Fitting a nanobody to a bacterial MoaD/ThiS protein

An arginine stands on a helix of this bacterial MoaD/ThiS family protein, offering a positive charge at its tip and a long stalk for other side chains to lean on. Beside it lie strands bearing aromatic and aliphatic residues. This was the site addressed by a 122-residue nanobody. All structures and binding effects described here were computed, and none was measured in a laboratory.

The target: MNASAKIQLKLYATLRKFLPDDCDELDIEPGSSVSDILKQLGIPDNEAKLIFIDGKKGAIDTILKGGERLGVFPPVGGG

The starting nanobody: QVQLVESGGGLVQAGGSLRLSCAASGSTLIIEAMGWYRQAPGKQRELVAVIIDEGLTSYADSVEGRSTISSDNAKNTVYLQLSSLKPEDTAVYYCNANLYDPDDPYETYDYWGQGTQVTVSS

A model of the two together, with the target as the first chain:
């Protein structure tokens, strides 16, 4: 098995239900995109409205290498 | 539960400024994020600005560079300063808060204010 990379994961609001127990040191494949990580968590891409990486705005296609803080905020469901 | 009270809306001329306020009250829940959304007639509600519990902010492209969201955590209040206002900014502005229960952090709550009208005349 290749060496895994670890990130901190924070999911906000309604996304908290997808938060894994190991969120403070979530294993990812090195070079995963945010989209790949959302798939790993079972979160559809359209549920990720705002993406923060190390306290800065990120995108769904941003590549992570390990050591980052990833935050995901959902679409607001005011309809 | 939680009450969100918006203030600061009104009629303003194009090029002017407004400061919107939203105060949250009546809860022991922890505020995780607060933000402002707006809905113009015939359009879908859209995000204007959000501030999350780490102080991180995000803005819609339409207001970036001419808006500032800030918070006063001691008063559970969030502010939206809008400047260089345009007629396109005319909308009802809604405060939103996302909260969680400190005794059960997976229980989350989403509250909305009743809205404050902002009208920008040319």
């Amino acid at each position: 098995m290749n060496a895994s990379a670890k990130i901190q994961l924070k999911l906000y609001a309604t996304l908290r239900k997808f938060l894994p127990d190991d969120c403070d040191e979530l294993d990812i494949e090195p070079g995963s995109s945010v989209s790949d990580i959302l798939k790993q968590l079972g979160i559809p891409d359209n549920e990720a409205k705002l993406i923060f990486i190390d306290g800065k705005k990120g995108a769904i296609d941003t590549i992570l290498k390990g050591g980052e803080r990833l935050g995901v905020f959902p679409p607001v469901g005011g309809g | 539960q939680v009450q969100l009270v918006e203030s600061g809306g009104g009629l303003v001329q194009a090029g002017g400024s407004l400061r919107l306020s939203c105060a949250a009250s009546g809860s022991t829940l922890i505020i995780e994020a607060m933000g402002w959304y707006r809905q113009a007639p015939g359009k879908q509600r859209e995000l204007v600005a959000v501030i999350i519990d780490e102080g991180l902010t995000s803005y819609a492209d339409s207001v970036e560079g001419r808006s500032t969201i800030s918070s006063d955590n001691a008063k559970n209040t969030v502010y939206l300063q809008l400047s260089s206002l345009k007629p396109e900014d005319t909308a009802v502005y809604y405060c939103n808060a996302n909260l969680y229960d400190p005794d059960d952090p997976y229980e989350t709550y989403d509250y909305w204010g009743q809205g404050t009208q902002v009208t920008v005349s040319s």

Residues are numbered sequentially along each chain, not by an antibody scheme. Every change was in the nanobody, and each mutant was built from and compared with the best so far, called the working design.

The first mutant combined Glu32→Lys in CDR1 with Thr57→Ser in CDR2. Glu32 lay against the target's Tyr12, hydrogen-bonded to the Ala13 backbone and formed a salt bridge with Arg16, while Thr57 only grazed the target's Phe52. The mutant underperformed in silico and was dropped. It could not be placed reliably on the target, but a lysine facing the positive Arg16 is the likely culprit.

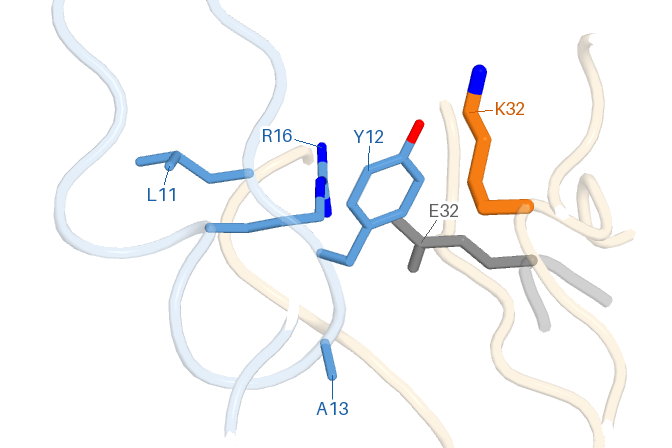
Glu32→Lys near target Tyr12, Ala13 and Arg16, with the old side chain gray, the new one orange and target residues blue. Each close-up shows one of several predicted models, with close polar atoms joined by dashes; the text follows the consensus of the predictions, so the two can differ.

Next came Ala33→Ile and Asp53→Gly. Ala33 rested on the target's Phe73, and Asp53 paired with its Lys10. The combination was predicted to be neutral and was not kept. Ile33 still met Phe73 and Gly53 gave up the salt bridge. In the framework, Tyr37 gained a hydrogen bond to the target's Val76 backbone while Trp112 lost touch with that residue, so gains and losses may have cancelled.

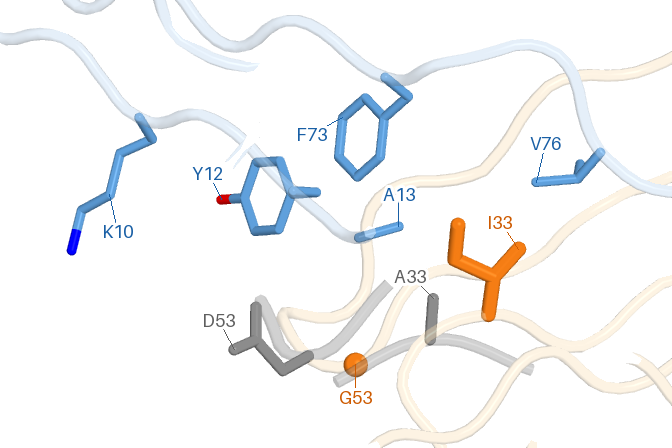
Ala33→Ile and Asp53→Gly with target Lys10, Tyr12 and Phe73.

Ile52→Leu altered a CDR2 residue nestled among the target's Tyr12, Phe52 and Phe73. It was predicted to stabilize the complex and became the working design. Leucine kept the same partners, and Tyr106 in CDR3 gained a hydrogen bond to the target's Leu19 backbone. Leucine branches farther from the main chain than isoleucine, which may fit this aromatic cluster better.

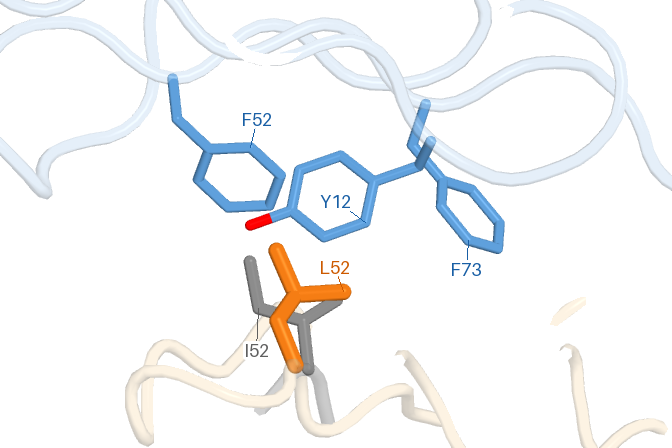
Ile52→Leu among target Tyr12, Phe52 and Phe73.

Leu52→Trp was then tried with Asn98→Arg and Tyr106→Trp. Leu52 sat in the aromatic cluster, Asn98 touched the target's Ala13, and Tyr106 lay along Arg16 and Lys17 while bonding to Leu19. This mutant underperformed badly in silico and was discarded. No dependable binding mode emerged. All the replacements were larger, so crowding is plausible, though it cannot be pinned on one position.

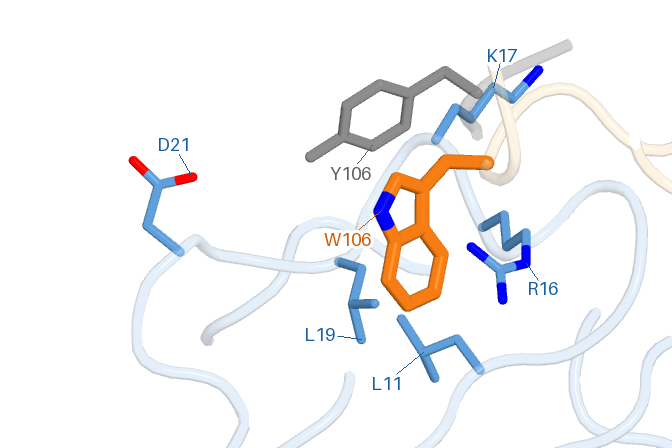
Tyr106→Trp, laid onto the earlier design's pose, near target Arg16, Lys17 and Leu19.

Another mutant carried Glu32→Asp, Ala33→Ser and Glu54→Asp. The glutamates formed salt bridges with the target's Arg16 and Arg69, respectively, and Ala33 touched Phe73. It outperformed the working design in silico and replaced it. Asp32 preserved the glutamate's contacts, and Asp54 held Arg69 while also leaning on and hydrogen-bonding to Tyr12. Ser33 only brushed Phe73, and Tyr106 lost its bond to Leu19. Shorter acids may hold their charges in place with less flexibility to surrender, although the changes were not tested apart.

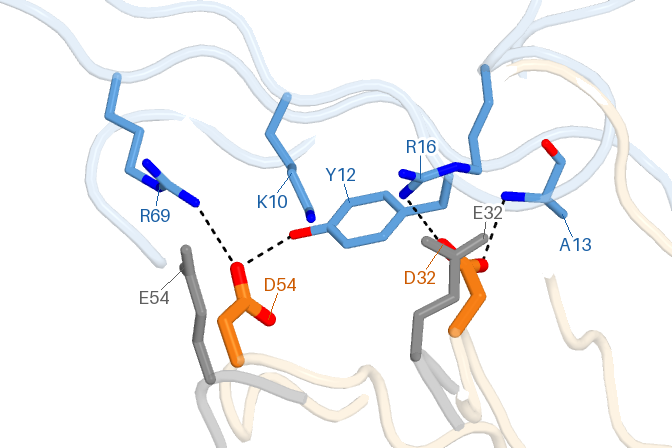
Glu32→Asp and Glu54→Asp with target Tyr12, Arg16 and Arg69.

Leu56→Ile, Leu99→Tyr and Tyr106→Arg followed. Leu56 covered the target's Phe52 and Gly55, Leu99 had no lasting partner, and Tyr106 now rested on Lys17 and Leu19. The set was predicted to be beneficial and was carried forward. Ile56 kept the same neighbors, and Tyr99 stayed clear of the target. Arg106 stretched along Arg16, Lys17 and Leu19, hydrogen-bonded to the Leu19 backbone and formed a salt bridge with Asp21. That reach to an acidic residue is the likeliest source of the gain.

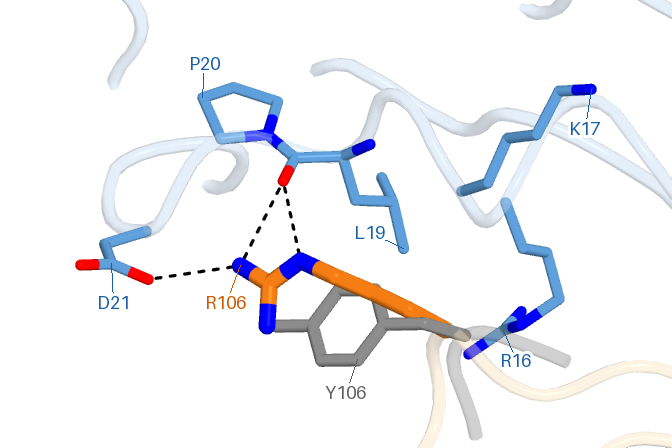
Tyr106→Arg beside target Arg16, Lys17, Leu19 and Asp21.

Ser33→Gly and Ser58→Asn replaced serines that skimmed the target's Phe73 and rested on its Phe52, respectively. The pair was predicted to destabilize the complex and was set aside. Gly33 lost touch with the target, yet Asn58 added a contact with Leu50 and Asp32 gained a salt bridge with Lys10. The contacts do not explain the decline, though glycine may have loosened CDR1.

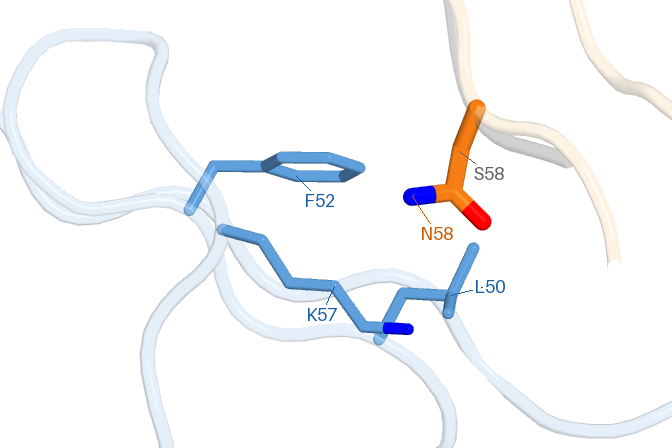
Ser58→Asn near target Leu50, Phe52 and Lys57.

The next changes were Ser58→Trp, Asn98→Val and Tyr100→Trp, at positions touching the target's Phe52, Ala13 and Arg16, in that order. In silico the mutant performed about as well as the working design, which stayed. Each new residue kept the old partner. Trp58 also reached the target's Leu50, but the nanobody's Leu47 let go of it, so the extra bulk may merely have traded one contact for another.

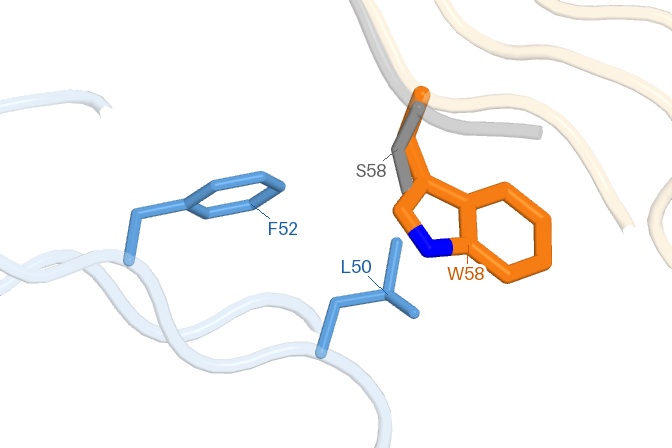
Ser58→Trp near target Leu50 and Phe52.

Asp32→Leu, Pro105→Ile and Arg106→Asn all involved neighbors of the target's Arg16. Asp32 paired with its charge, Pro105 hydrogen-bonded to it through the main chain, and Arg106 ran alongside it to Asp21. The prediction was strongly deleterious, and the mutant was rejected. Its position on the target was uncertain. It probably suffered from losing charged partners for Arg16 and Asp21, along with a proline that stiffened CDR3.

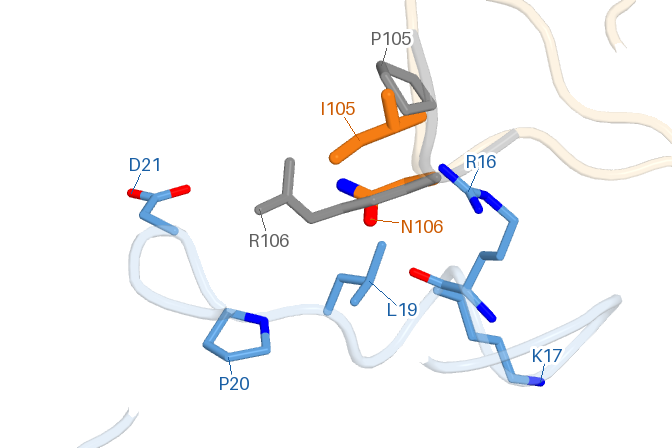
Arg106→Asn and Pro105→Ile, laid onto the earlier design's pose, near target Arg16, Leu19 and Asp21.

Asp54→Glu was paired with Ile56→Val. Asp54 linked the target's Tyr12 and Arg69, and Ile56 lay over Phe52 and Gly55. These modest changes were predicted to destabilize the complex greatly and were not adopted. Glu54 retained the salt bridge but lost the Tyr12 hydrogen bond, while Val56 kept its partners with a smaller side chain. Acid length seems to matter at 54, though thinner packing at 56 could share the blame.

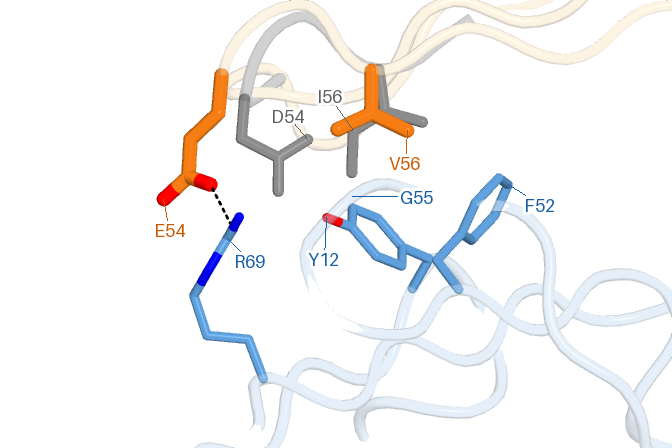
Ile56→Val and Asp54→Glu with target Tyr12, Phe52, Gly55 and Arg69.

A further mutant combined Asp32→Met, Ser33→Asn and Ser58→Leu. Asp32 engaged the target's Tyr12, Ala13 and Arg16, while the serines lay near Phe73 and on Phe52. It underperformed by a wide margin in silico and was abandoned. Met32 touched Tyr12 and Arg16 without the hydrogen bond or salt bridge, Asn33 met Phe73, and Leu58 shifted to Leu50. Asp54 also lost its bond to Tyr12. Nonpolar contact at 32 was apparently a poor substitute for polar pairing.

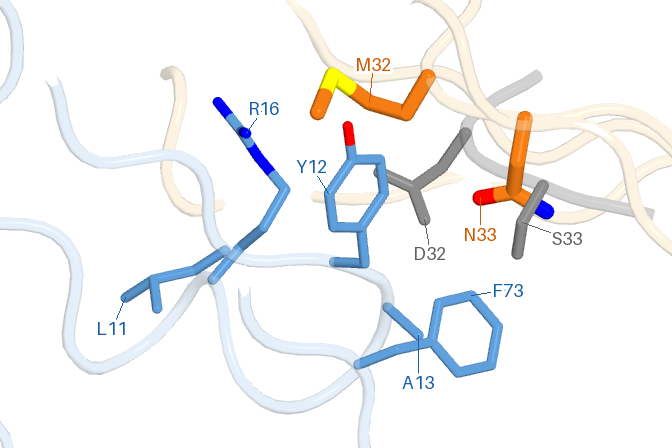
Asp32→Met and Ser33→Asn near target Tyr12, Ala13, Arg16 and Phe73.

In CDR3, Asn98→His, Arg106→Tyr and Thr108→Tyr came together. Asn98 touched the target's Ala13, Thr108 touched Ala13 and Arg16, and Arg106 bridged to Asp21. The combination was predicted to be highly deleterious, so the working design stood. His98 spread onto Phe73 and Val76, and Tyr108 exchanged Arg16 for Thr14. Tyr106 offered Asp21 only a hydrogen bond, and the Asp54 bond to Tyr12 disappeared. The added rings evidently did not repay the lost polar interactions.

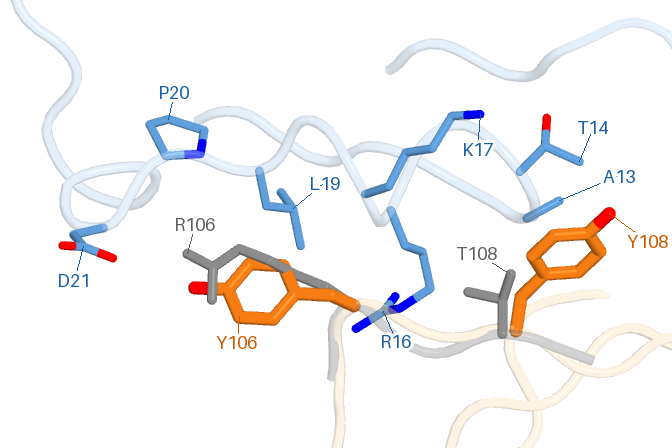
Arg106→Tyr and Thr108→Tyr near target Ala13, Thr14, Arg16 and Asp21.

Thr28→Ser changed a CDR1 residue with no persistent target contact. It was predicted to be neutral and was not retained. Serine made no contact either, as might be expected away from the interface.

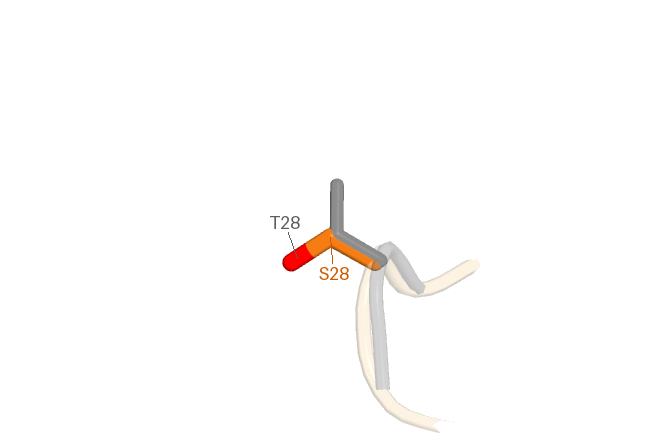
Thr28→Ser, with no target residue close enough to be drawn.

Asp53→Asn, Asp54→Asn and Arg106→Met replaced the partners of the target's Lys10, Arg69 and Asp21. The mutant fell far short of the working design in silico and was dropped. The asparagines made only glancing contacts, and Met106 touched just Leu19. With the sizes roughly preserved and the salt bridges gone, lost charge is the probable explanation.

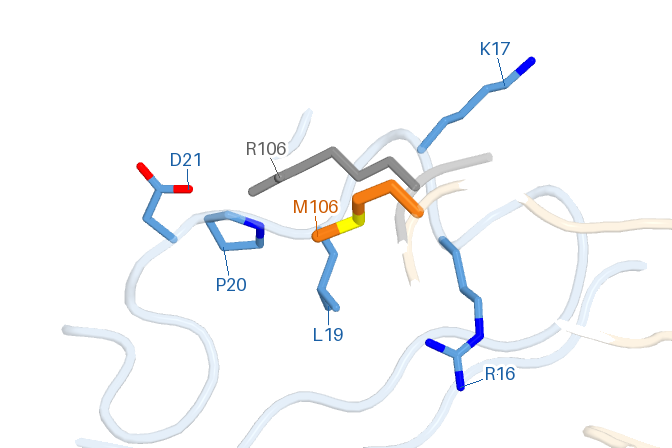
Arg106→Met near target Arg16, Leu19 and Asp21.

Asp53→Leu and Arg106→Gln again altered the partners of the target's Lys10 and Asp21. They were predicted to be deleterious and were left behind. Leu53 found no stable contact, while Gln106 kept the Leu19 backbone bond but missed Asp21. Because losing Asp53 had been tolerated in the glycine mutant, suspicion falls more on position 106.

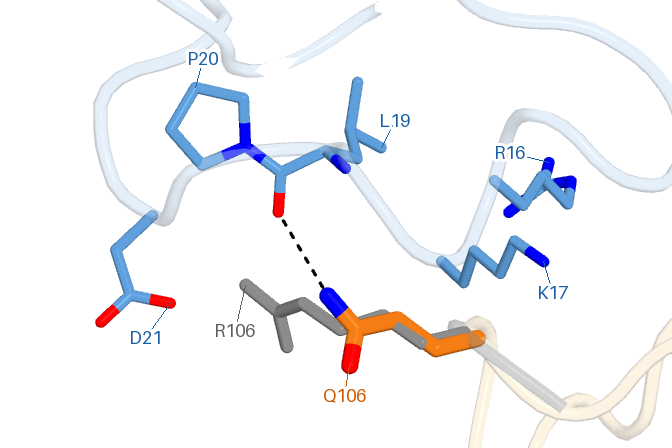
Arg106→Gln near target Arg16, Lys17, Leu19 and Asp21.

Asp32→Asn was made alone, at the residue engaging the target's Tyr12, Ala13 and Arg16. It was predicted to destabilize the complex, and aspartate stayed. Asparagine still touched Tyr12 and Arg16 and bonded to Ala13, but the salt bridge was gone and Thr108 slipped off Ala13. As the side chains are nearly identical in shape, this was the clearest evidence that the charge itself matters.

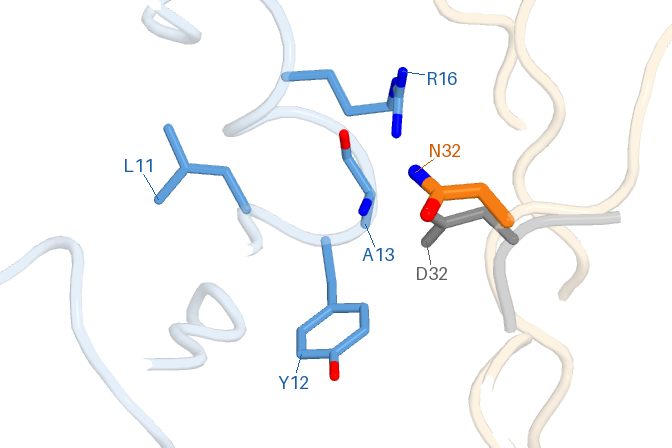
Asp32→Asn with target Tyr12, Ala13 and Arg16.

Ser58→Ile, Tyr100→Asn and Arg106→Lys changed residues that met the target's Phe52, Arg16 and the stretch from Arg16 to Asp21, respectively. The mutant underperformed severely in silico and was not kept. Ile58 added Phe73, but Leu52 lost Phe52 and Asp54 lost its Tyr12 bond. Asn100 still touched Arg16, while Lys106 retained only the Leu19 backbone bond. Lysine's shorter reach may have kept it from Asp21, though the disturbance in CDR2 could matter as much.

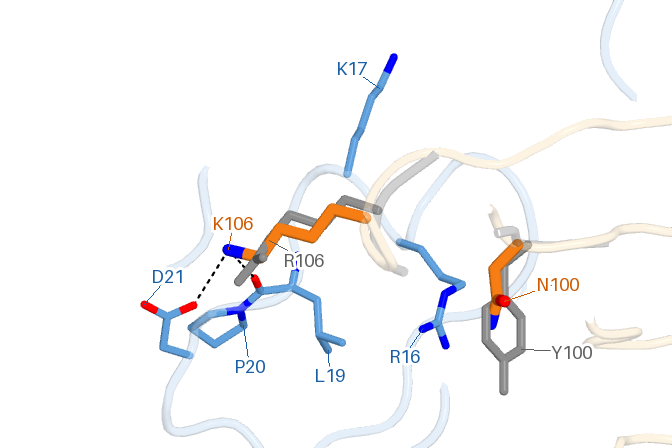
Arg106→Lys and Tyr100→Asn near target Arg16, Leu19 and Asp21.

Then came Asp54→Leu, Ser58→Lys and Tyr100→Phe. Asp54 held the target's Tyr12 and Arg69, Ser58 touched Phe52, and Tyr100 leaned on Arg16. A large destabilization was predicted, and the mutant was discarded. Its placement was too doubtful to read contacts from. Leucine cannot make the polar bonds of Asp54, and Lys58 may have been unwelcome near the target's Lys57.

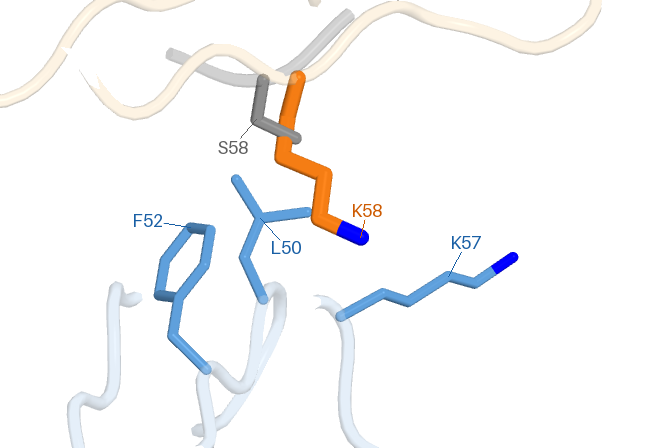
Ser58→Lys near target Leu50, Phe52 and Lys57.

Met34→Arg in CDR1 and Glu107→Val in CDR3 changed residues that had no regular contact with the target. This mutant outperformed the working design in silico and took its place. Neither new side chain engaged the target, but Asp53 gained a salt bridge with Arg16. The effect was presumably indirect, perhaps through loop position, and the contacts do not show which change was responsible.

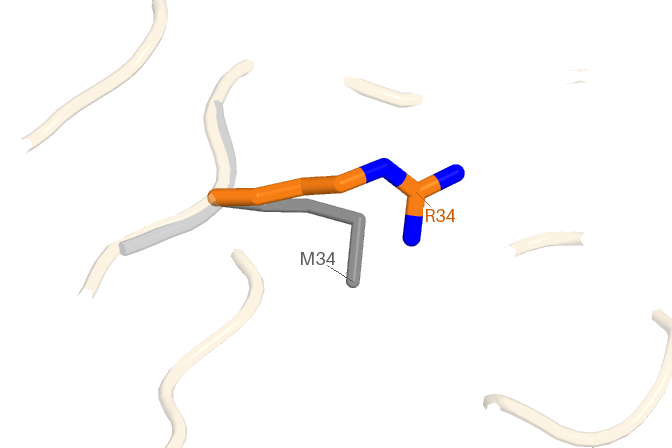
Met34→Arg, with no target residue close enough to be drawn.

That mutant was the best overall. It far outperformed the starting nanobody in silico, with a confidently predicted interface, and carried Asp32, Ser33, Arg34, Leu52, Asp54, Ile56, Tyr99, Arg106 and Val107.

Its sequence: QVQLVESGGGLVQAGGSLRLSCAASGSTLIIDSRGWYRQAPGKQRELVAVILDDGITSYADSVEGRSTISSDNAKNTVYLQLSSLKPEDTAVYYCNANYYDPDDPRVTYDYWGQGTQVTVSS

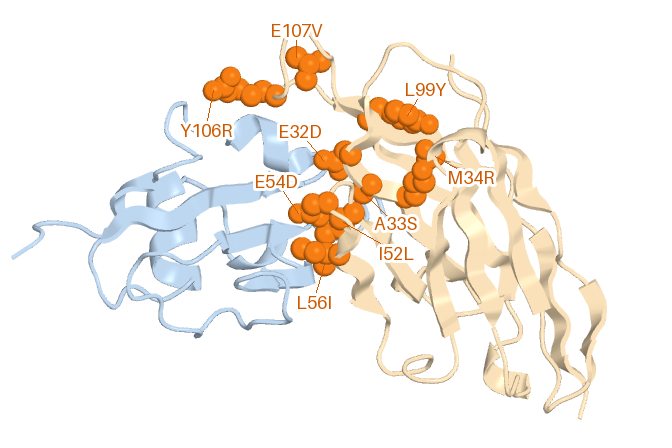
The final complex, with the target pale blue, the nanobody pale orange and side chains that differ from the start as orange spheres.

Against this target, the predictions favor well-placed charges around a snug hydrophobic center. The target's Arg16 is best met by aspartate at nanobody position 32, with Tyr100, Pro105 and Thr108 gathered around it. A short acid at 54 links the target's Tyr12 and Arg69, and arginine at 106 reaches the Leu19 backbone and Asp21. Asp53 serves Lys10 and Arg16, although it seemed more dispensable earlier on. The target's aromatic cluster suits leucine at 52, with isoleucine at 56 beside it, while framework Tyr37 and Trp112 cover Val76.

The predictions argue against removing or reversing the charge at 32, and every mutant that replaced Asp54 or Arg106 fared worse, though always alongside other changes. Extra bulk at 58, 98, 100 or 108 brought no predicted gain in the combinations tried, and is best avoided where it would displace those polar contacts.